A minibinder against a bacterial glyoxalase-like protein

The starting design was a 91-residue minibinder that lay across a bacterial glyoxalase-like domain-containing protein, gripping it with two helices, a loop and a short strand. The structures and the effects of each sequence change were computed, not measured.

Target: MELYFEEDDFDCFIAKLKAHNDIRYLDKEVKEASWGQRSIKFYDPDGHIIEVGENMKMVVKRFLDSGMSMDEVSKRMDVSV

Starting binder: MAATLLEALREVVRAFLRKYGGKLKTMSEDELAELEKEMQAKLSELLAEVGWPFKVSKVQVYVGDEERKRRRRRRRARVVIREVAEELASQ

A model of the two together, with the target as the first chain:
Amino acid sequence: MELYFEEDDFDCFIAKLKAHNDIRYLDKEVKEASWGQRSIKFYDPDGHIIEVGENMKMVVKRFLDSGMSMDEVSKRMDVSV
Amino acid sequence: MAATLLEALREVVRAFLRKYGGKLKTMSEDELAELEKEMQAKLSELLAEVGWPFKVSKVQVYVGDEERKRRRRRRRARVVIREVAEELASQ
């Protein structure tokens, strides 16, 4: 079982999470999915996977802010996951 | 603070597995969406109680089905792209 949720301020969430020494990560580093969403995975105390990702609207806005058109964003994020 | 986050996550997962665990693989999309809203509300309540400063959104639950997970993420990305395009068109 995996529990997933999104955070609007992903960078602040990551900073807060990493301030603690007792988190068991699947990967210690934030990973970027093929569709551009950044996420981090760790275990709850019972060994269930917790995945926290960027709010997907923030991913779209970040691509737009980098100079992409909506057509370019659609192609970039519609790549197979 | 991280310890309190981990305990809230454990409590939510345990409560929902106790109530729904045998049904998760056979739930419809609509049933799963309602479960996920309920989990989000409970998790948000517990995080507020422990002083965790971040809100959670878009709670989803997966049971060992990576293909379903990828499909749901792709669908979510498409919905979001449409919403942003509509917002820009309305400006």

The binder's first helix rested L6, L9 and V13 on a largely nonpolar target surface including M1, I23, F42 and I50. Binder W52 and F54 covered target F13 and K16, while the backbones of binder S57, Q60 and Y62 paired with target E6, Y4 and E2. The arginine-rich third helix ran past target E51 and D78 toward M70. Each step was compared with the reference, the best design so far.

For K69H, predicted binding was on par with the starting design's. The lysine had formed salt bridges with target E2 and E51, but sat near the like-charged K41. Histidine hydrogen-bonded to E51 and leaned on target Y4, apparently an even trade.

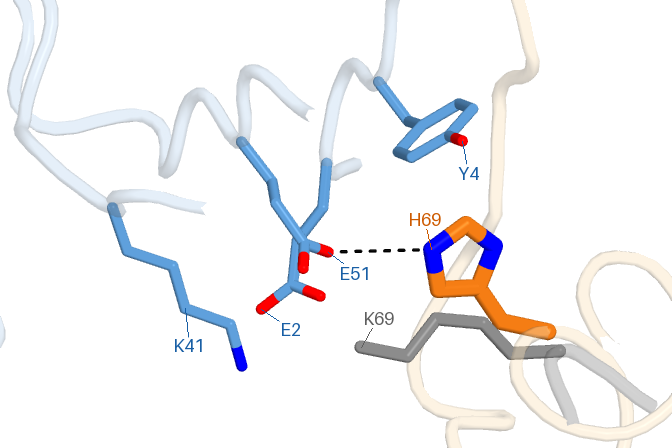
K69H near target E2, Y4, K41 and E51, with the old side chain gray, the new one orange and target residues blue. Only one of the repeated predictions is pictured each time, with dashes for its possible hydrogen bonds; the text counts only contacts that most of the models share.

A2G was a neutral change in the prediction. Glycine lost alanine's packing against target H20 but kept the backbone hydrogen bond to it, suggesting that the methyl group mattered little.

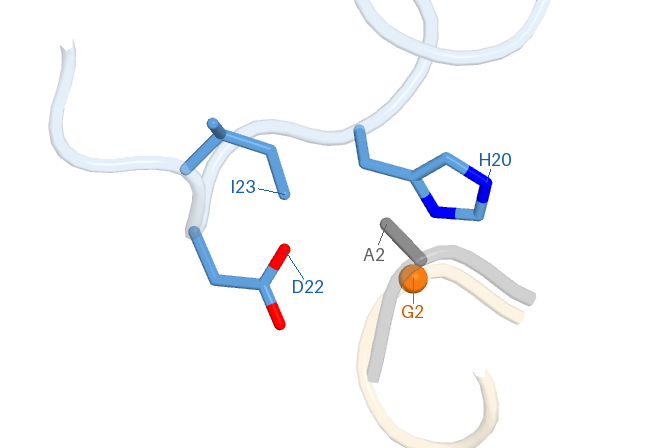
A2G beside target H20, D22 and I23.

Modelled binding after V13L/S57K was better than the reference's. Leucine kept valine's contacts with target M1 and H48 and reached L3 too. Lysine preserved the backbone pairing with target E6, and exchanged serine's additional hydrogen bond there for a salt bridge with D8. Fuller nonpolar packing and matched charges could each have helped, but they arrived together. The pair became the reference.

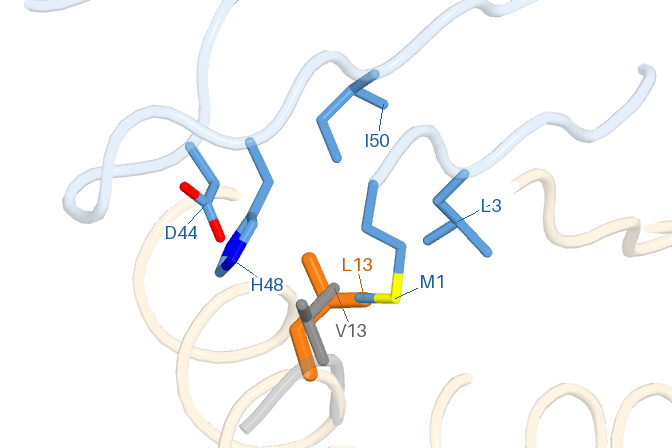
V13L among target M1, L3, D44, H48 and I50.

With E7D/A85E, we'd have expected binding to match the reference's. The shorter aspartate gave up a faint contact with target P45, while the new glutamate settled against target M70, which alanine had only grazed. Neither was kept.

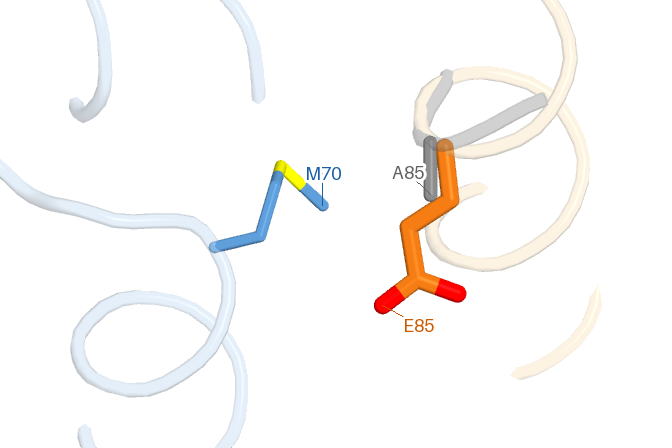
A85E next to target M70.

L24N was also predicted to be neutral. Leucine had only brushed target M1, and asparagine made no lasting contact. Binder F16 and V63 now touched that methionine, perhaps making up for the small loss.

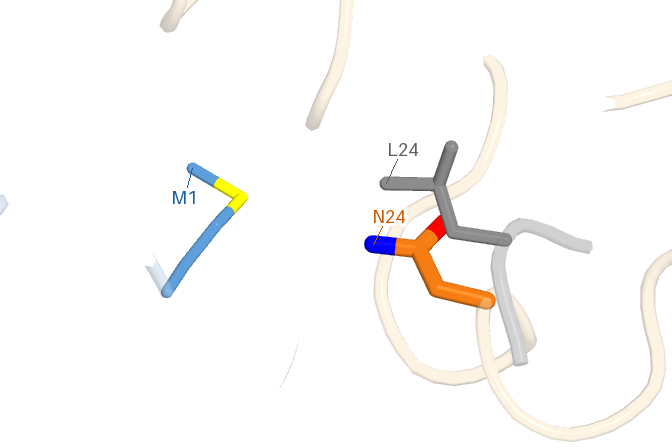
L24N near target M1.

Computed binding after Y62F was level with the reference's. Both residues paired with target E2 through the backbone, which probably explains why the tyrosine hydroxyl was dispensable.

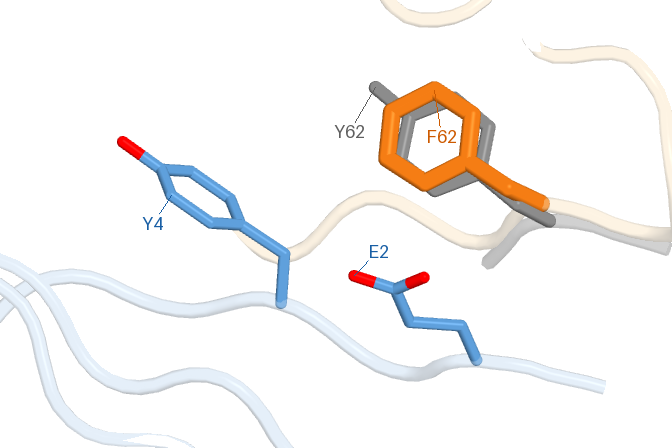
Y62F alongside target E2 and Y4.

For A77R, the prediction was stronger binding than the reference's. Alanine had scarcely reached target M56, M77 and V79. Arginine packed against target W35 and M56 and hydrogen-bonded to the backbone of M77 and V79. Its long chain and polar tip seemed to suit a gap offering both nonpolar surface and carbonyl oxygens. A77R joined the reference.

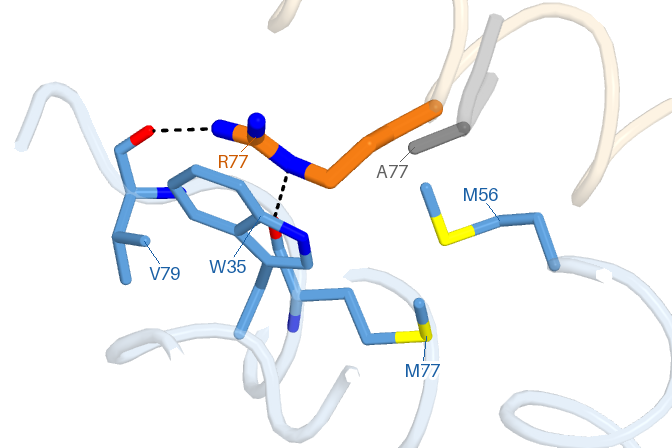
A77R amid target W35, M56, M77 and V79.

V61I made no real difference to predicted binding. Isoleucine touched target M1 just as valine had, and its extra carbon found no new partner.

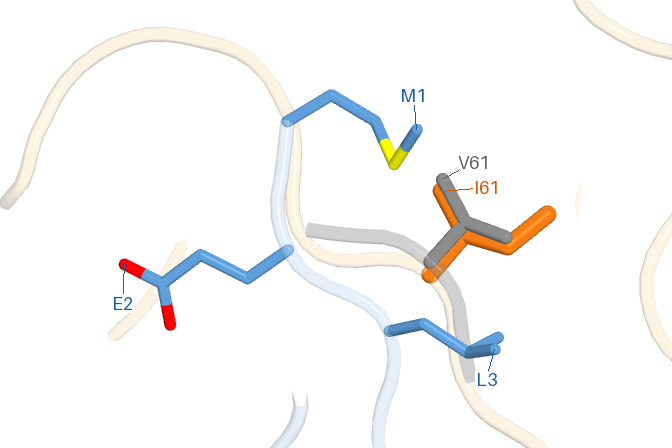
V61I beside target M1, E2 and L3.

Modelled binding after S44N was better than the reference's, and the mutation was carried forward. Neither serine nor asparagine, on the second helix, made steady contact with the target. Elsewhere, binder L17 slipped off target H48 and binder K69 approached the like-charged target K41. These contacts did not explain the gain.

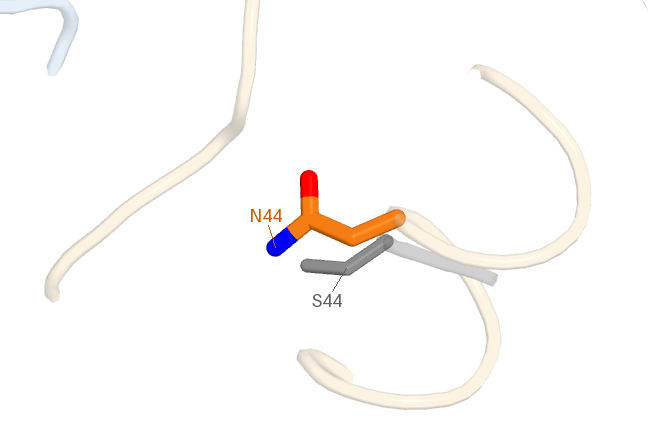
S44N, with no target residue close enough to draw.

For E83L, we'd have expected far weaker binding than the reference's. Glutamate had only skimmed target K57, but with leucine the binder could no longer be placed reliably, so there were no new contacts to read. Losing a negative charge near that lysine may have mattered, though so light a contact hardly explained so large a drop.

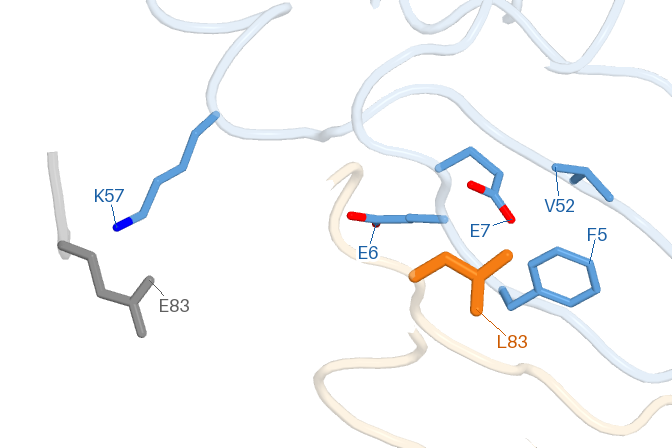
E83L laid onto the reference's pose, near target F5, E6, E7, V52 and K57.

R10Y was a predicted setback. Arginine had lain against target P45 and D46, whereas tyrosine touched D44, P45 and I50. Neighboring contacts shifted, with binder L13 losing target L3 and H48. The ring may have unsettled the first helix, and it also removed a positive charge beside an acidic loop.

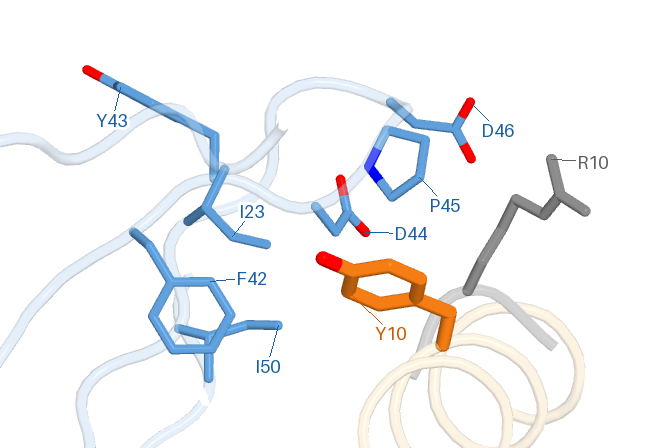
R10Y near target I23, F42, D44, P45, D46 and I50.

Computed binding after A89W matched the reference's. Neither residue made steady contact with the target, so the large ring seemingly had nothing to grip.

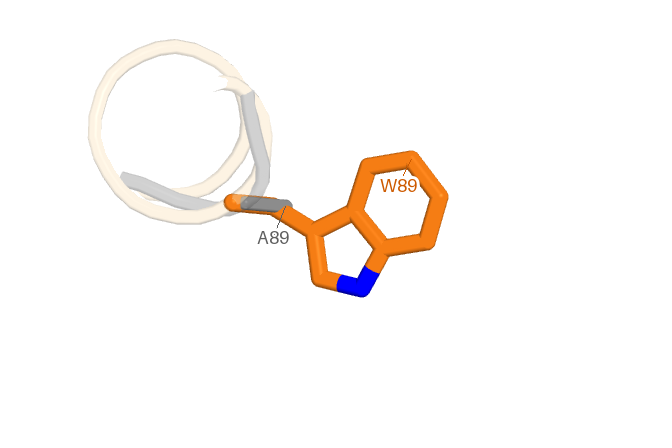
A89W, with no target residue within drawing range.

For A2T, expected binding was about the same as the reference's. Threonine kept alanine's packing on target H20, hydrogen-bonded to it and reached target I23. Together with the glycine result, this suggested a position tolerant of small residues.

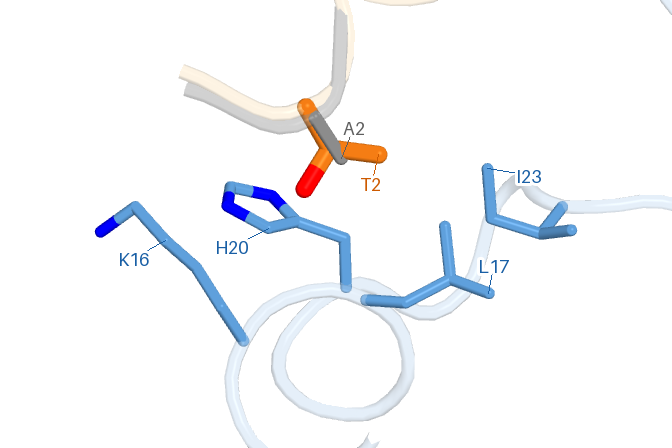
A2T near target K16, L17, H20 and I23.

R74Y was neutral in the prediction. It traded a salt bridge with target D78 for packing on V79 and a hydrogen bond to the backbone of S80. Binder R78 lost its own bridge to D78 too, so the new contacts may simply have offset the old.

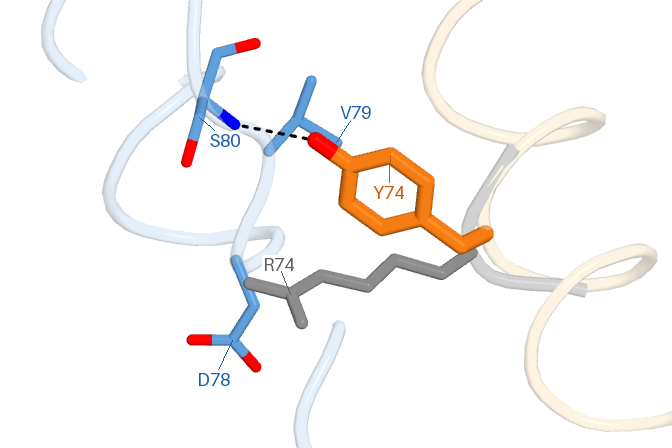
R74Y beside target D78, V79 and S80.

Modelled binding after R78E was likewise on par with the reference's. Reversing the charge broke this position's salt bridge with target D78, and glutamate lay against V79 and V81 instead. The target's tail seemed to accept several arrangements.

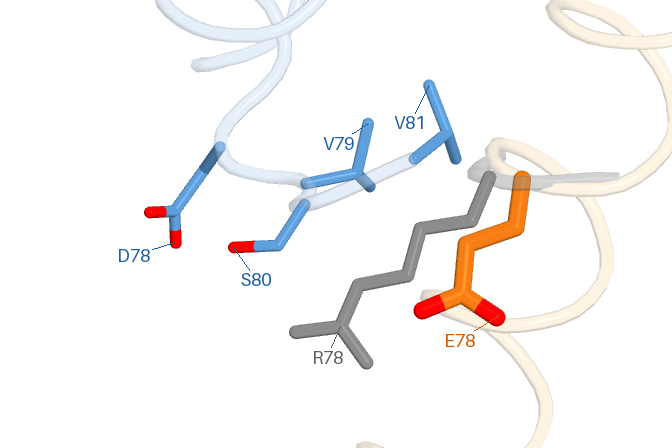
R78E along target D78, V79, S80 and V81.

For V56L/E83Q, predicted binding was weaker than the reference's. Leucine touched target F5 as valine had, and glutamine sat more closely against target K57 than glutamate had. Binder R77 lost its hydrogen bond to target V79, but that had also happened in neutral steps. Like E83L, this variant removed the charge at 83, a possible shared cause, though V56L could equally have been responsible here.

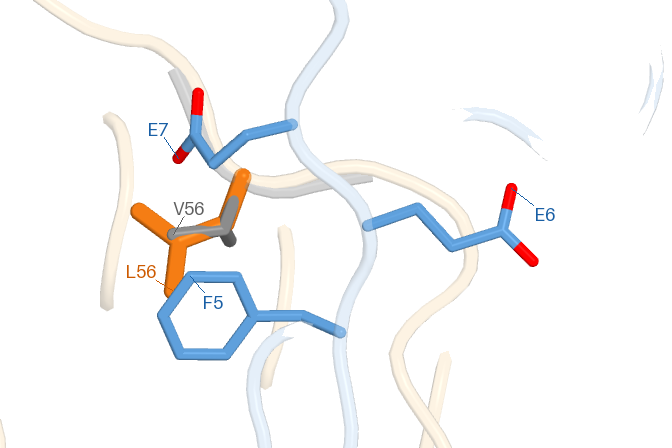
V56L next to target F5, E6 and E7.

L9D was a setback for modelled binding. Leucine had nestled against target F42 and I50. Aspartate kept I50 but lost F42 and came up against target D44. A charge on a nonpolar patch, next to another negative charge, was probably costly on both counts.

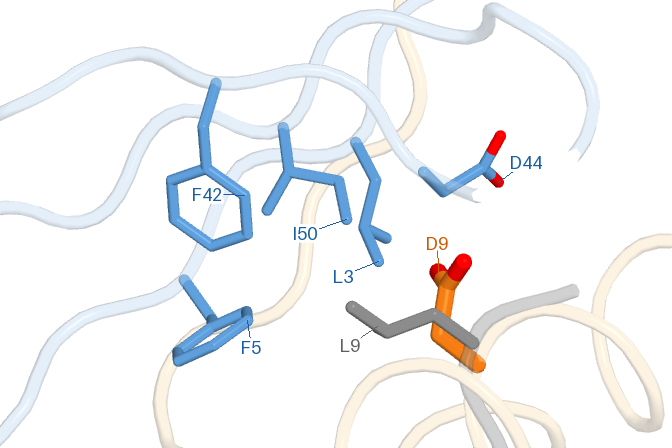
L9D among target L3, F5, F42, D44 and I50.

Predicted binding after K57L was comparable to the reference's. Leucine lost the salt bridge with target D8, but kept the backbone pairing with E6 and packed against both residues. The lysine's charge therefore seemed replaceable by packing.

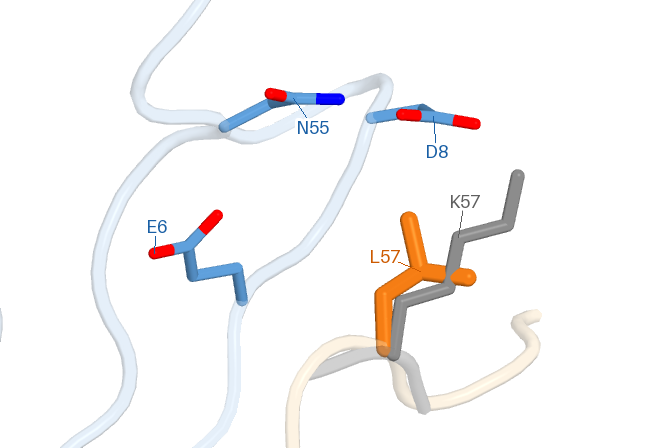
K57L near target E6, D8 and N55.

The best design overall carried V13L/S44N/S57K/A77R. It was predicted to bind far better than the start, with a confidently modelled interface.

Final binder: MAATLLEALREVLRAFLRKYGGKLKTMSEDELAELEKEMQAKLNELLAEVGWPFKVKKVQVYVGDEERKRRRRRRRRRVVIREVAEELASQ

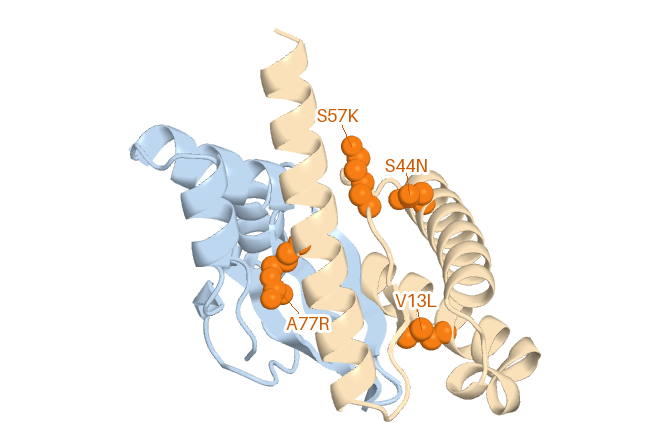
The final complex, with the target pale blue, the binder pale orange and side chains that differ from the start as orange spheres.

The predictions favored a nonpolar face on the binder's first helix, with leucine at 6, 9 and 13 covering target I23, F42, I50 and L3, although L13 was only introduced with a partner. Beside that face, they favored R10 over tyrosine at the acidic loop, where binder R14 also met target D46. Binder W52 and F54, never varied, supplied aromatic cover for target F13 and K16. Positions 57, 60 and 62 paired with the target's first strand through the backbone, and the side chains at 57 and 62 had some freedom.

On the third helix, the clearest preference was arginine at 77, long enough to pack on target W35 and M56 and reach the backbone beyond. Nonpolar V80, I81, V84 and L88 continued the interface, while the salt bridges at 69, 74 and 78 could be traded for other contacts. Asparagine at 44 was favored for no visible reason. The predictions argued against an acid at 9, tyrosine at 10 and above all leucine at 83, where keeping glutamate looked the safest choice.